A minibinder against a Pisolithus ricin B lectin domain

A methionine sat in the middle of the site, on a strand of the target, a ricin B lectin domain-containing protein from Pisolithus. Facing it and the surrounding loops was a helical minibinder of 71 residues. All structures and outcomes here came from prediction rather than measurement, and real binding may differ.

Target: MVADIQSGIYAIINVEAINVCLEILGPQSNFAVIAQPFRSHPNQAWMVHRGVDGTYAISGLHHPLLLNAFPSEHGARVVGMPVTCWWSIENEPGFENIYRLSLAHTYLDLEIANNGGFLLGGPITVGERSGGHNQLWRLQRLSFVVS

Starting binder: MKSILEILEERLKFALEGMKEFEKKTGDKEVARIIDKYEKNPNDIMAQIDLMFTYTRGAYEYALEMAKKNQ

Predicted starting complex, target first:
Amino acid sequence: MVADIQSGIYAIINVEAINVCLEILGPQSNFAVIAQPFRSHPNQAWMVHRGVDGTYAISGLHHPLLLNAFPSEHGARVVGMPVTCWWSIENEPGFENIYRLSLAHTYLDLEIANNGGFLLGGPITVGERSGGHNQLWRLQRLSFVVS
Amino acid sequence: MKSILEILEERLKFALEGMKEFEKKTGDKEVARIIDKYEKNPNDIMAQIDLMFTYTRGAYEYALEMAKKNQ
């Protein structure tokens, strides 16, 4: 079921591990995206923008690189890149607040690599949809008032 | 280290300045609409995201065009 996520700023939190989320690394690590415990770190905040066709562009707030996986194939590492990549966001059947994030027009799902075996500091990849909880995410909205 | 809020405030400032410069140079009406939406309600998260994403993606698209011309 296609999700209706409002544009906003989110933490992207895996359902399998205790509050493990996407974190973007800096330029010295080529803006690699890894799994880390959520601590409200600026590199764990993601700008999510809904496109006109209902797919999404996702960018780091601190490092404004776009969430991307290239080449578009099973096992590809997810990194921040200066090139727009579109994502489909779908509810997991039977759950209101659990999502799959897939490269648009594919079934290559955002995942913690190695079936979730590398929970801390491990790479984030896209993988063929497997039913594994390492491919399931919550989108936690981060609320701010800007003056 | 800067907080998430401090980073957001900086990103909005740079995006607004950059978008205004782009609109002045191009006359782009969609860019003008996004600026106006943000300035009328700067605390509207959707307006903030539209402003920042349009600026960021536009900057990357421009850089790509310049790189192609230099090849």
């Amino acid at each position: 079921m296609v999700a209706d996520i409002q544009s906003g700023i989110y933490a992207i939190i895996n359902v399998e591990a205790i509050n493990v989320c996407l974190e973007i690394l800096g330029p010295q690590s080529n803006f690699a995206v890894i799994a880390q415990p959520f601590r409200s770190h600026p590199n764990q905040a993601w700008m999510v923008h809904r496109g006109v066709d209902g797919t999404y562009a996702i960018s780091g707030l601190h490092h404004p690189l776009l969430l991307n996986a290239f080449p578009s194939e099973h096992g590809a590492r997810v990194v921040g890149m200066p090139v727009t990549c579109w994502w489909s966001i779908e509810n997991e059947p039977g759950f209101e607040n659990i999502y799959r994030l897939s490269l648009a027009h594919t079934y290559l799902d955002l995942e913690i690599a190695n079936n979730g075996g590398f929970l801390l500091g491990g790479p984030i990849t896209v993988g063929e949809r497997s039913g594994g909880h390492n491919q399931l995410w919550r989108l936690q909205r981060l609320s701010f008032v800007v003056s | 280290m800067k907080s998430i809020l401090e980073i957001l405030e900086e990103r909005l400032k740079f995006a607004l300045e950059g978008m205004k410069e782009f609109e002045k140079k191009t006359g782009d009406k969609e860019v003008a609409r996004i600026i106006d939406k943000y300035e009328k309600n700067p605390n509207d998260i959707m307006a903030q995201i539209d402003l920042m994403f349009t600026y960021t993606r536009g900057a990357y698209e421009y850089a790509l065009e310049m790189a192609k011309k230099n090849q």

That methionine was the target's M47. The binder's third helix lay across it and the neighboring strands, while the first helix ran along the target's loop residues H41, P42, L61, H62 and F144. Each variant was compared with the template, meaning the best binder up to that point.

The R57->K substitution was predicted to be about neutral for affinity. On the third helix, the arginine had rested against the target's W86, whereas the lysine only grazed the target's T84. The tryptophan contact apparently counted for little, and the template kept R57.

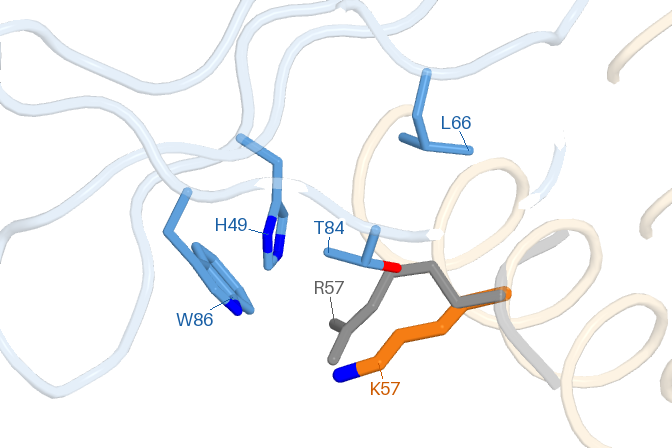
R57->K near the target's T84 and W86, with the old side chain in gray, the new one in orange and target residues in blue. Throughout, dashed lines are the polar contacts of just the one model drawn; the text follows the consensus of the predictions, so the two can differ.

Binding was modelled for I45->L, which hurt it. This third-helix isoleucine had fitted against the target's G8 and I9, but leucine merely brushed G8, R141 and F144. The binder's M1 also lost the target's H41 and P42, and its I4 lost the target's A45, suggesting that the differently branched side chain disturbed the seating of the first helix. I45 stayed.

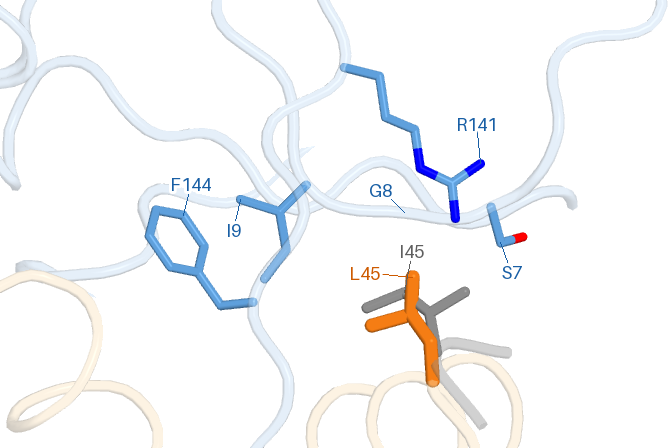
I45->L beside the target's G8, I9, R141 and F144.

For M52->E, the predicted call was far worse. The binder's methionine, on the third helix, had lain against the target's M47, and with glutamate no reliable complex emerged. A carboxylate would probably give up its water there and find no partner in return. The edit was dropped.

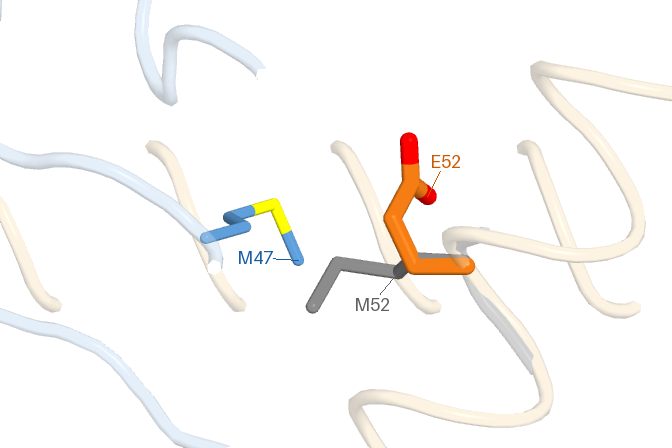
M52->E opposite the target's M47.

I4->V probably left the binder holding the target less tightly, according to the prediction. Near the start of the first helix, isoleucine had reached the target's H41, P42, A45 and F144; valine kept only P42 and F144. A new contact between the binder's L5 and the target's V146 did not appear to make up for the shorter reach, and I4 was retained.

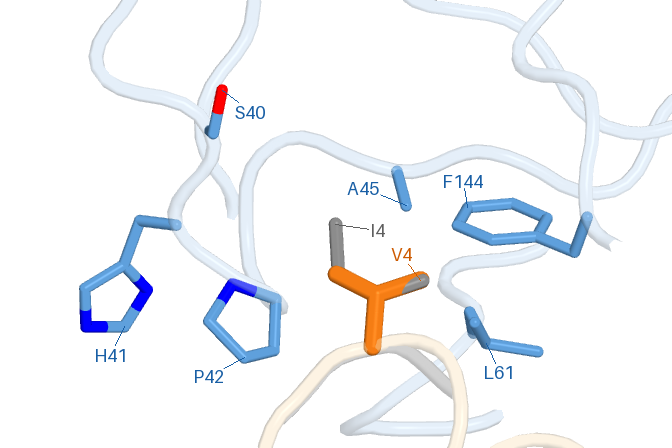
I4->V among the target's H41, P42, A45 and F144.

The Y60->N substitution left predicted affinity about where it was. Like the tyrosine, the asparagine hydrogen-bonded from the third helix to the backbone of the target's P64 and touched P82, though it lost L66. The binder's I49, T56 and L64 gained contacts with the target's I9, P64 and P82, respectively. The ring seemed dispensable, but with no net gain the template kept Y60.

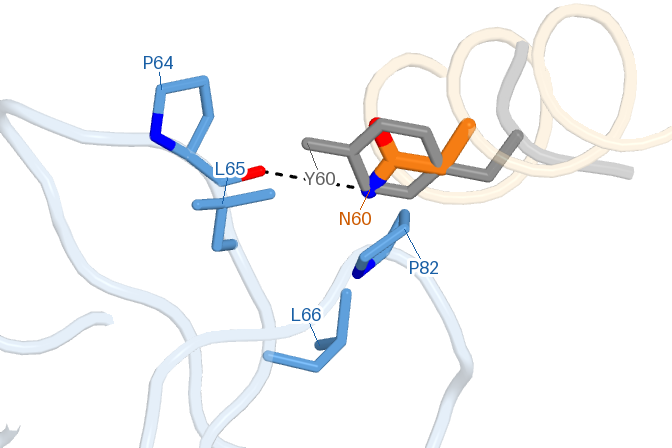
Y60->N near the target's P64, L66 and P82.

When binding was computed for T56->Q, the edit helped. Threonine, on the third helix, had hardly reached the target's P64. The longer glutamine lay against that proline and hydrogen-bonded both to its backbone and to the target's S59. These bonds likely outweighed the loss of contact between the binder's R11 and the same proline. This variant became the template.

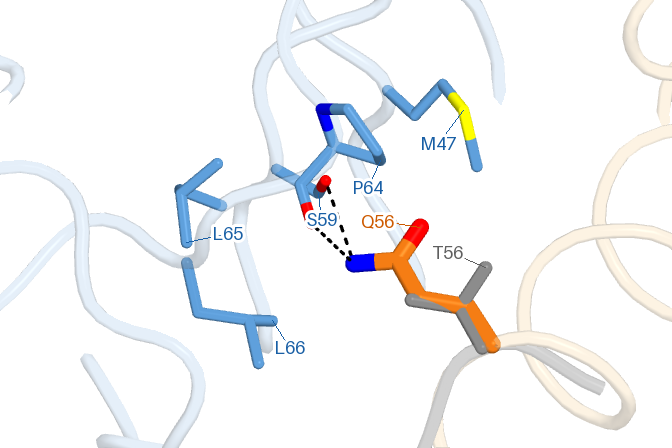
T56->Q with the target's S59 and P64.

Y60->I came out worse in predicted binding. Isoleucine still touched the target's P82 but lost L66 and the hydrogen bond to the P64 backbone. Asparagine had also lost L66 without penalty, albeit on the earlier template, so the missing hydrogen bond was the likelier cause. Y60 stayed.

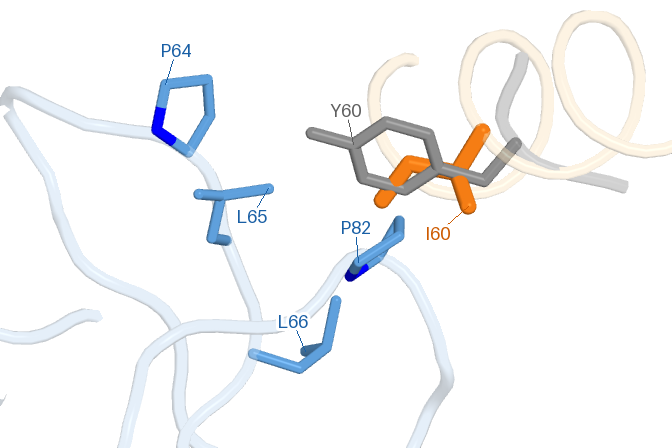
Y60->I beside the target's P64, L66 and P82.

R11->G was expected to leave the binder far less tightly bound. From the first helix, arginine had donated a hydrogen bond to the backbone of the target's L61, and with glycine the complex could not be placed with confidence. Glycine has no side chain to make that bond and may also have loosened the helix. The edit was discarded.

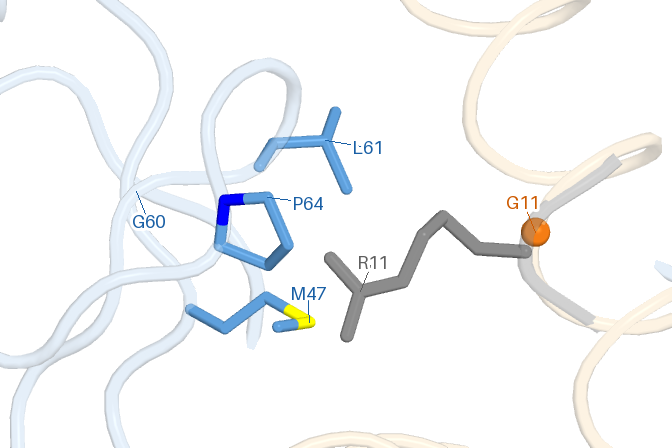
R11->G near the target's G60, L61 and P64.

The I49->E substitution sharply reduced predicted affinity. This third-helix isoleucine had covered the target's S7, G8, M47 and H49, and the glutamate variant had no dependable binding mode. The patch, with its exposed glycine and its methionine, presumably needed a nonpolar cover that a charged group could not supply. I49 was kept.

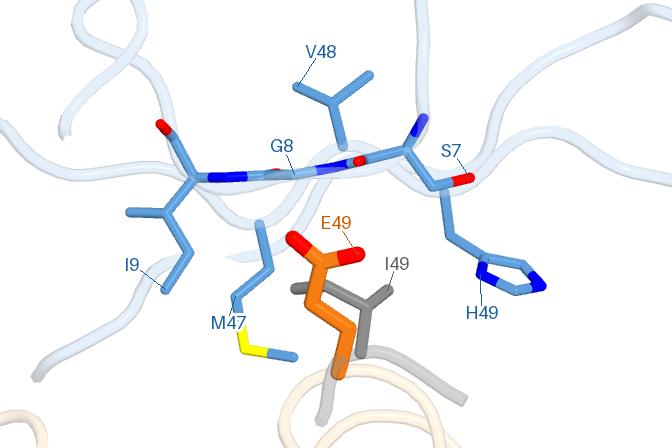
I49->E over the target's S7, G8, M47 and H49.

Modelled binding suffered badly with R11->W. As with glycine, the arginine's hydrogen bond to the backbone of the target's L61 gave way to an uncertain complex. Since bulk did not substitute for arginine, the position probably called for a long, flexible hydrogen-bond donor. R11 remained.

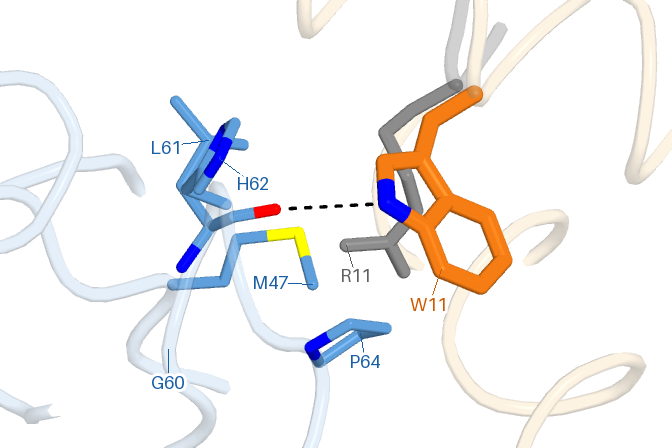
R11->W near the target's L61, H62 and P64.

I45->L, now on the template carrying Q56, was predicted to be far worse. Isoleucine had touched the target's I9, whereas leucine sat against G8, and the binder's I4 lost the target's H41. The contact changes were modest for so large a drop, but leucine again seemed to unsettle the first helix. The template was unchanged.

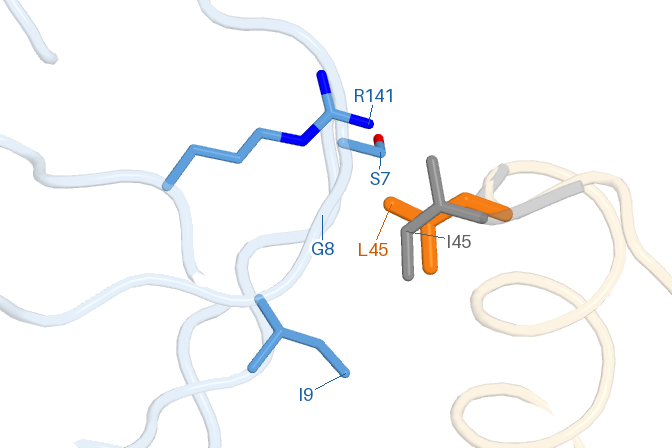
I45->L beside the target's S7, G8 and I9.

In all likelihood F53->K left the binder much less tightly bound, going by the prediction. From the third helix, the phenylalanine had spread across the target's M47, H49, A57, I58 and S59. Lysine yielded no trustworthy complex, plausibly because a thin, charged side chain made a poor cover for that strand surface. F53 stayed.

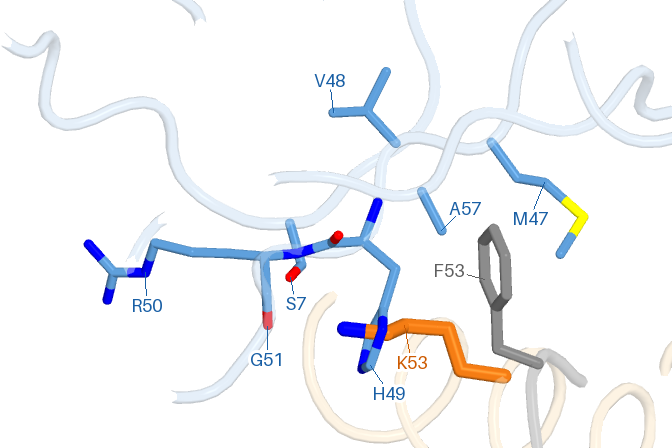
F53->K, laid onto the earlier design's pose, near the target's M47, H49 and A57.

The I49->S substitution greatly lowered computed affinity. Serine hydrogen-bonded to the target's H49 but gave up the isoleucine's packing against S7, G8, M47 and H49. The binder's L8 and I45 both lost the target's I9, although its F53 gained the target's W86. Together with the glutamate result, this suggested that nonpolar coverage mattered more here than a polar bond. The edit was not kept.

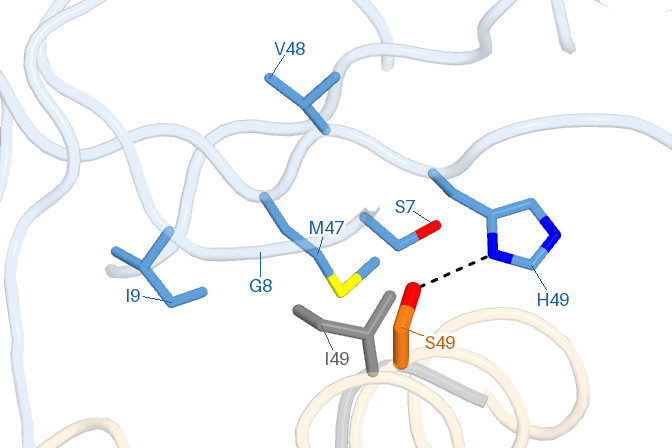
I49->S with the target's S7, G8, M47 and H49.

Binding was computed for L8->E, which hurt it severely. On the first helix, leucine had nestled among the target's I9, L61, F144 and V146, and glutamate left the complex without a credible arrangement. Those partners were all hydrophobic, so burying a charge among them was probably costly. L8 was retained.

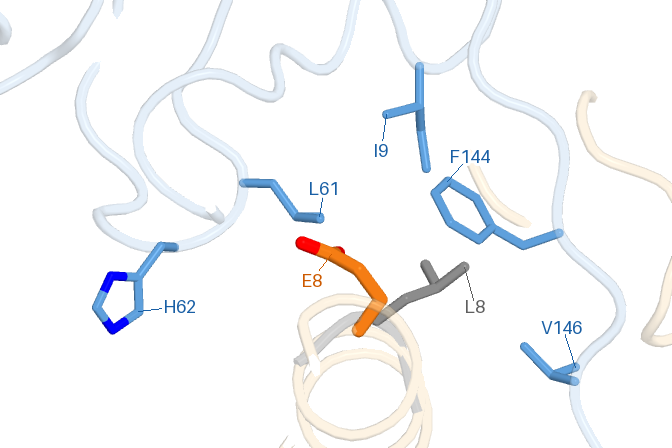
L8->E, laid onto the earlier design's pose, among the target's I9, L61, F144 and V146.

The predicted verdict on F53->I was far worse. Isoleucine held on to the target's M47 and H49 but fell short of A57, I58 and S59. The binder's I49 gained the target's I9, while its I4 lost the target's H41. Being hydrophobic was apparently not enough without the breadth of the ring, and the template kept F53.

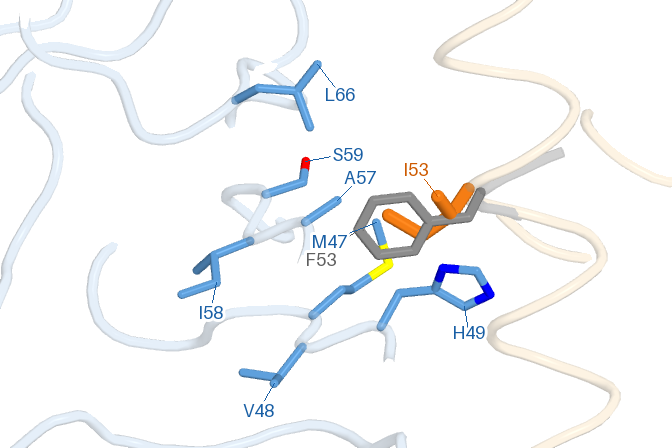
F53->I over the target's M47, H49, A57, I58 and S59.

I45->A probably left the binder gripping the target more tightly, as modelled. Alanine gave up the isoleucine's contact with the target's I9 and only skimmed S7, G8 and R141, but the binder's E9 gained a hydrogen bond to the backbone of the target's S147. Given the leucine results, a small side chain may have let the binder settle better as a whole. This variant became the template.

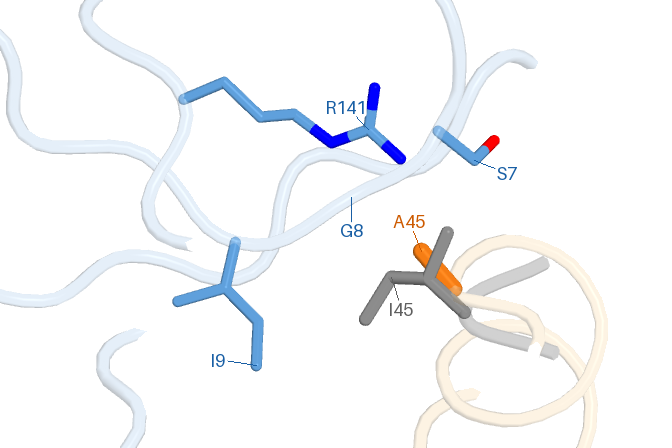
I45->A near the target's S7, G8, I9 and R141.

The I4->P substitution cut predicted affinity steeply. Isoleucine had contacted the target's S40, H41, P42, A45 and F144, and with proline no convincing complex was found. Like valine, proline offered less reach, and lacking a backbone NH it may also have distorted the start of the helix. I4 stayed.

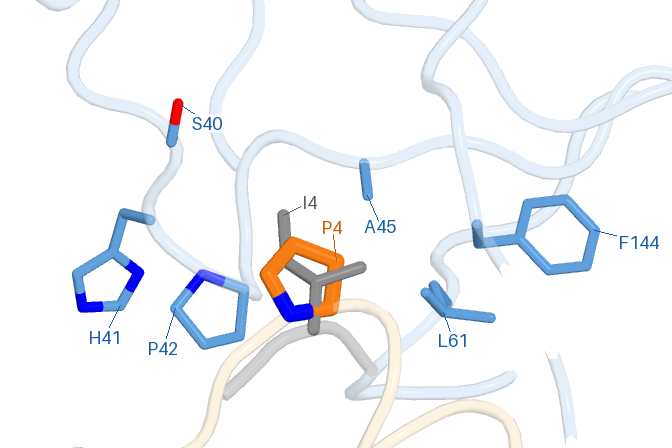
I4->P among the target's S40, H41, P42, A45 and F144.

Binding was modelled for I7->V, which helped it. On the first helix, valine touched the target's P42, L61 and H62, just as isoleucine had. The binder's M52 gained the target's L61, while its D50 lost a hydrogen bond to the target's H49. The smaller side chain may have allowed a closer fit around L61, though the contacts did not clearly explain the gain. The edit was carried forward.

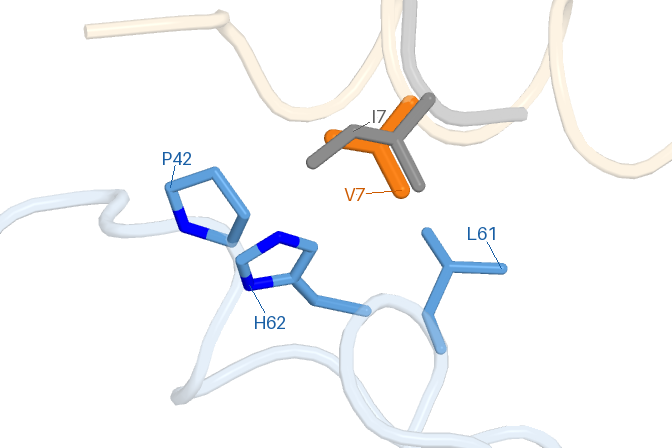
I7->V beside the target's P42, L61 and H62.

The best design overall was therefore I7->V/I45->A/T56->Q. It was predicted to bind far better than the starting binder, with a confidently modelled interface.

Final binder: MKSILEVLEERLKFALEGMKEFEKKTGDKEVARIIDKYEKNPNDAMAQIDLMFTYQRGAYEYALEMAKKNQ

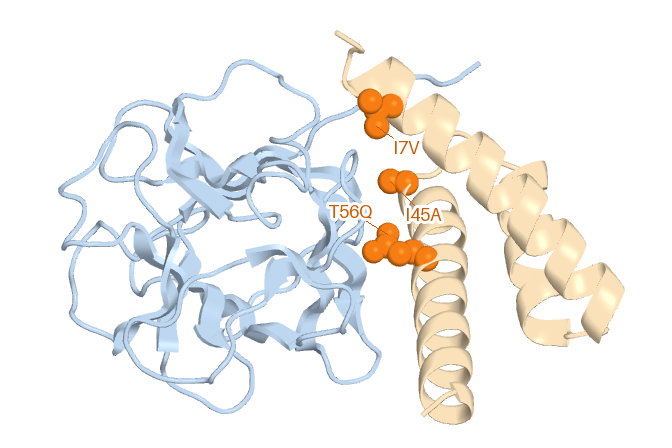
The final complex, with the target in pale blue, the binder in pale orange and the side chains that differ from the start as orange spheres.

The predictions favored a hydrophobic center on both binder helices. On the third, that meant an aromatic ring at 53 across the target's M47, H49, A57 and S59, an isoleucine at 49 over the target's G8 and M47, and a methionine at 52 against the target's M47 and L61. On the first, it meant a leucine at 8 among the target's I9, L61, F144 and V146, and an isoleucine at 4 reaching the target's H41, A45 and F144.

Around that center they favored hydrogen-bond donors aimed at the target's loop backbone: arginine at binder position 11 for L61, glutamine at 56 for P64 and the nearby S59, and tyrosine or asparagine at 60, also for P64. Smaller side chains were preferred at binder positions 7 and 45, valine and alanine respectively, while 57 accepted arginine or lysine. The changes to avoid, by these predictions, were charges at 8, 49, 52 or 53, smaller side chains at 4, 49 or 53, leucine at 45, and the loss of the hydrogen bond at 11 or 60.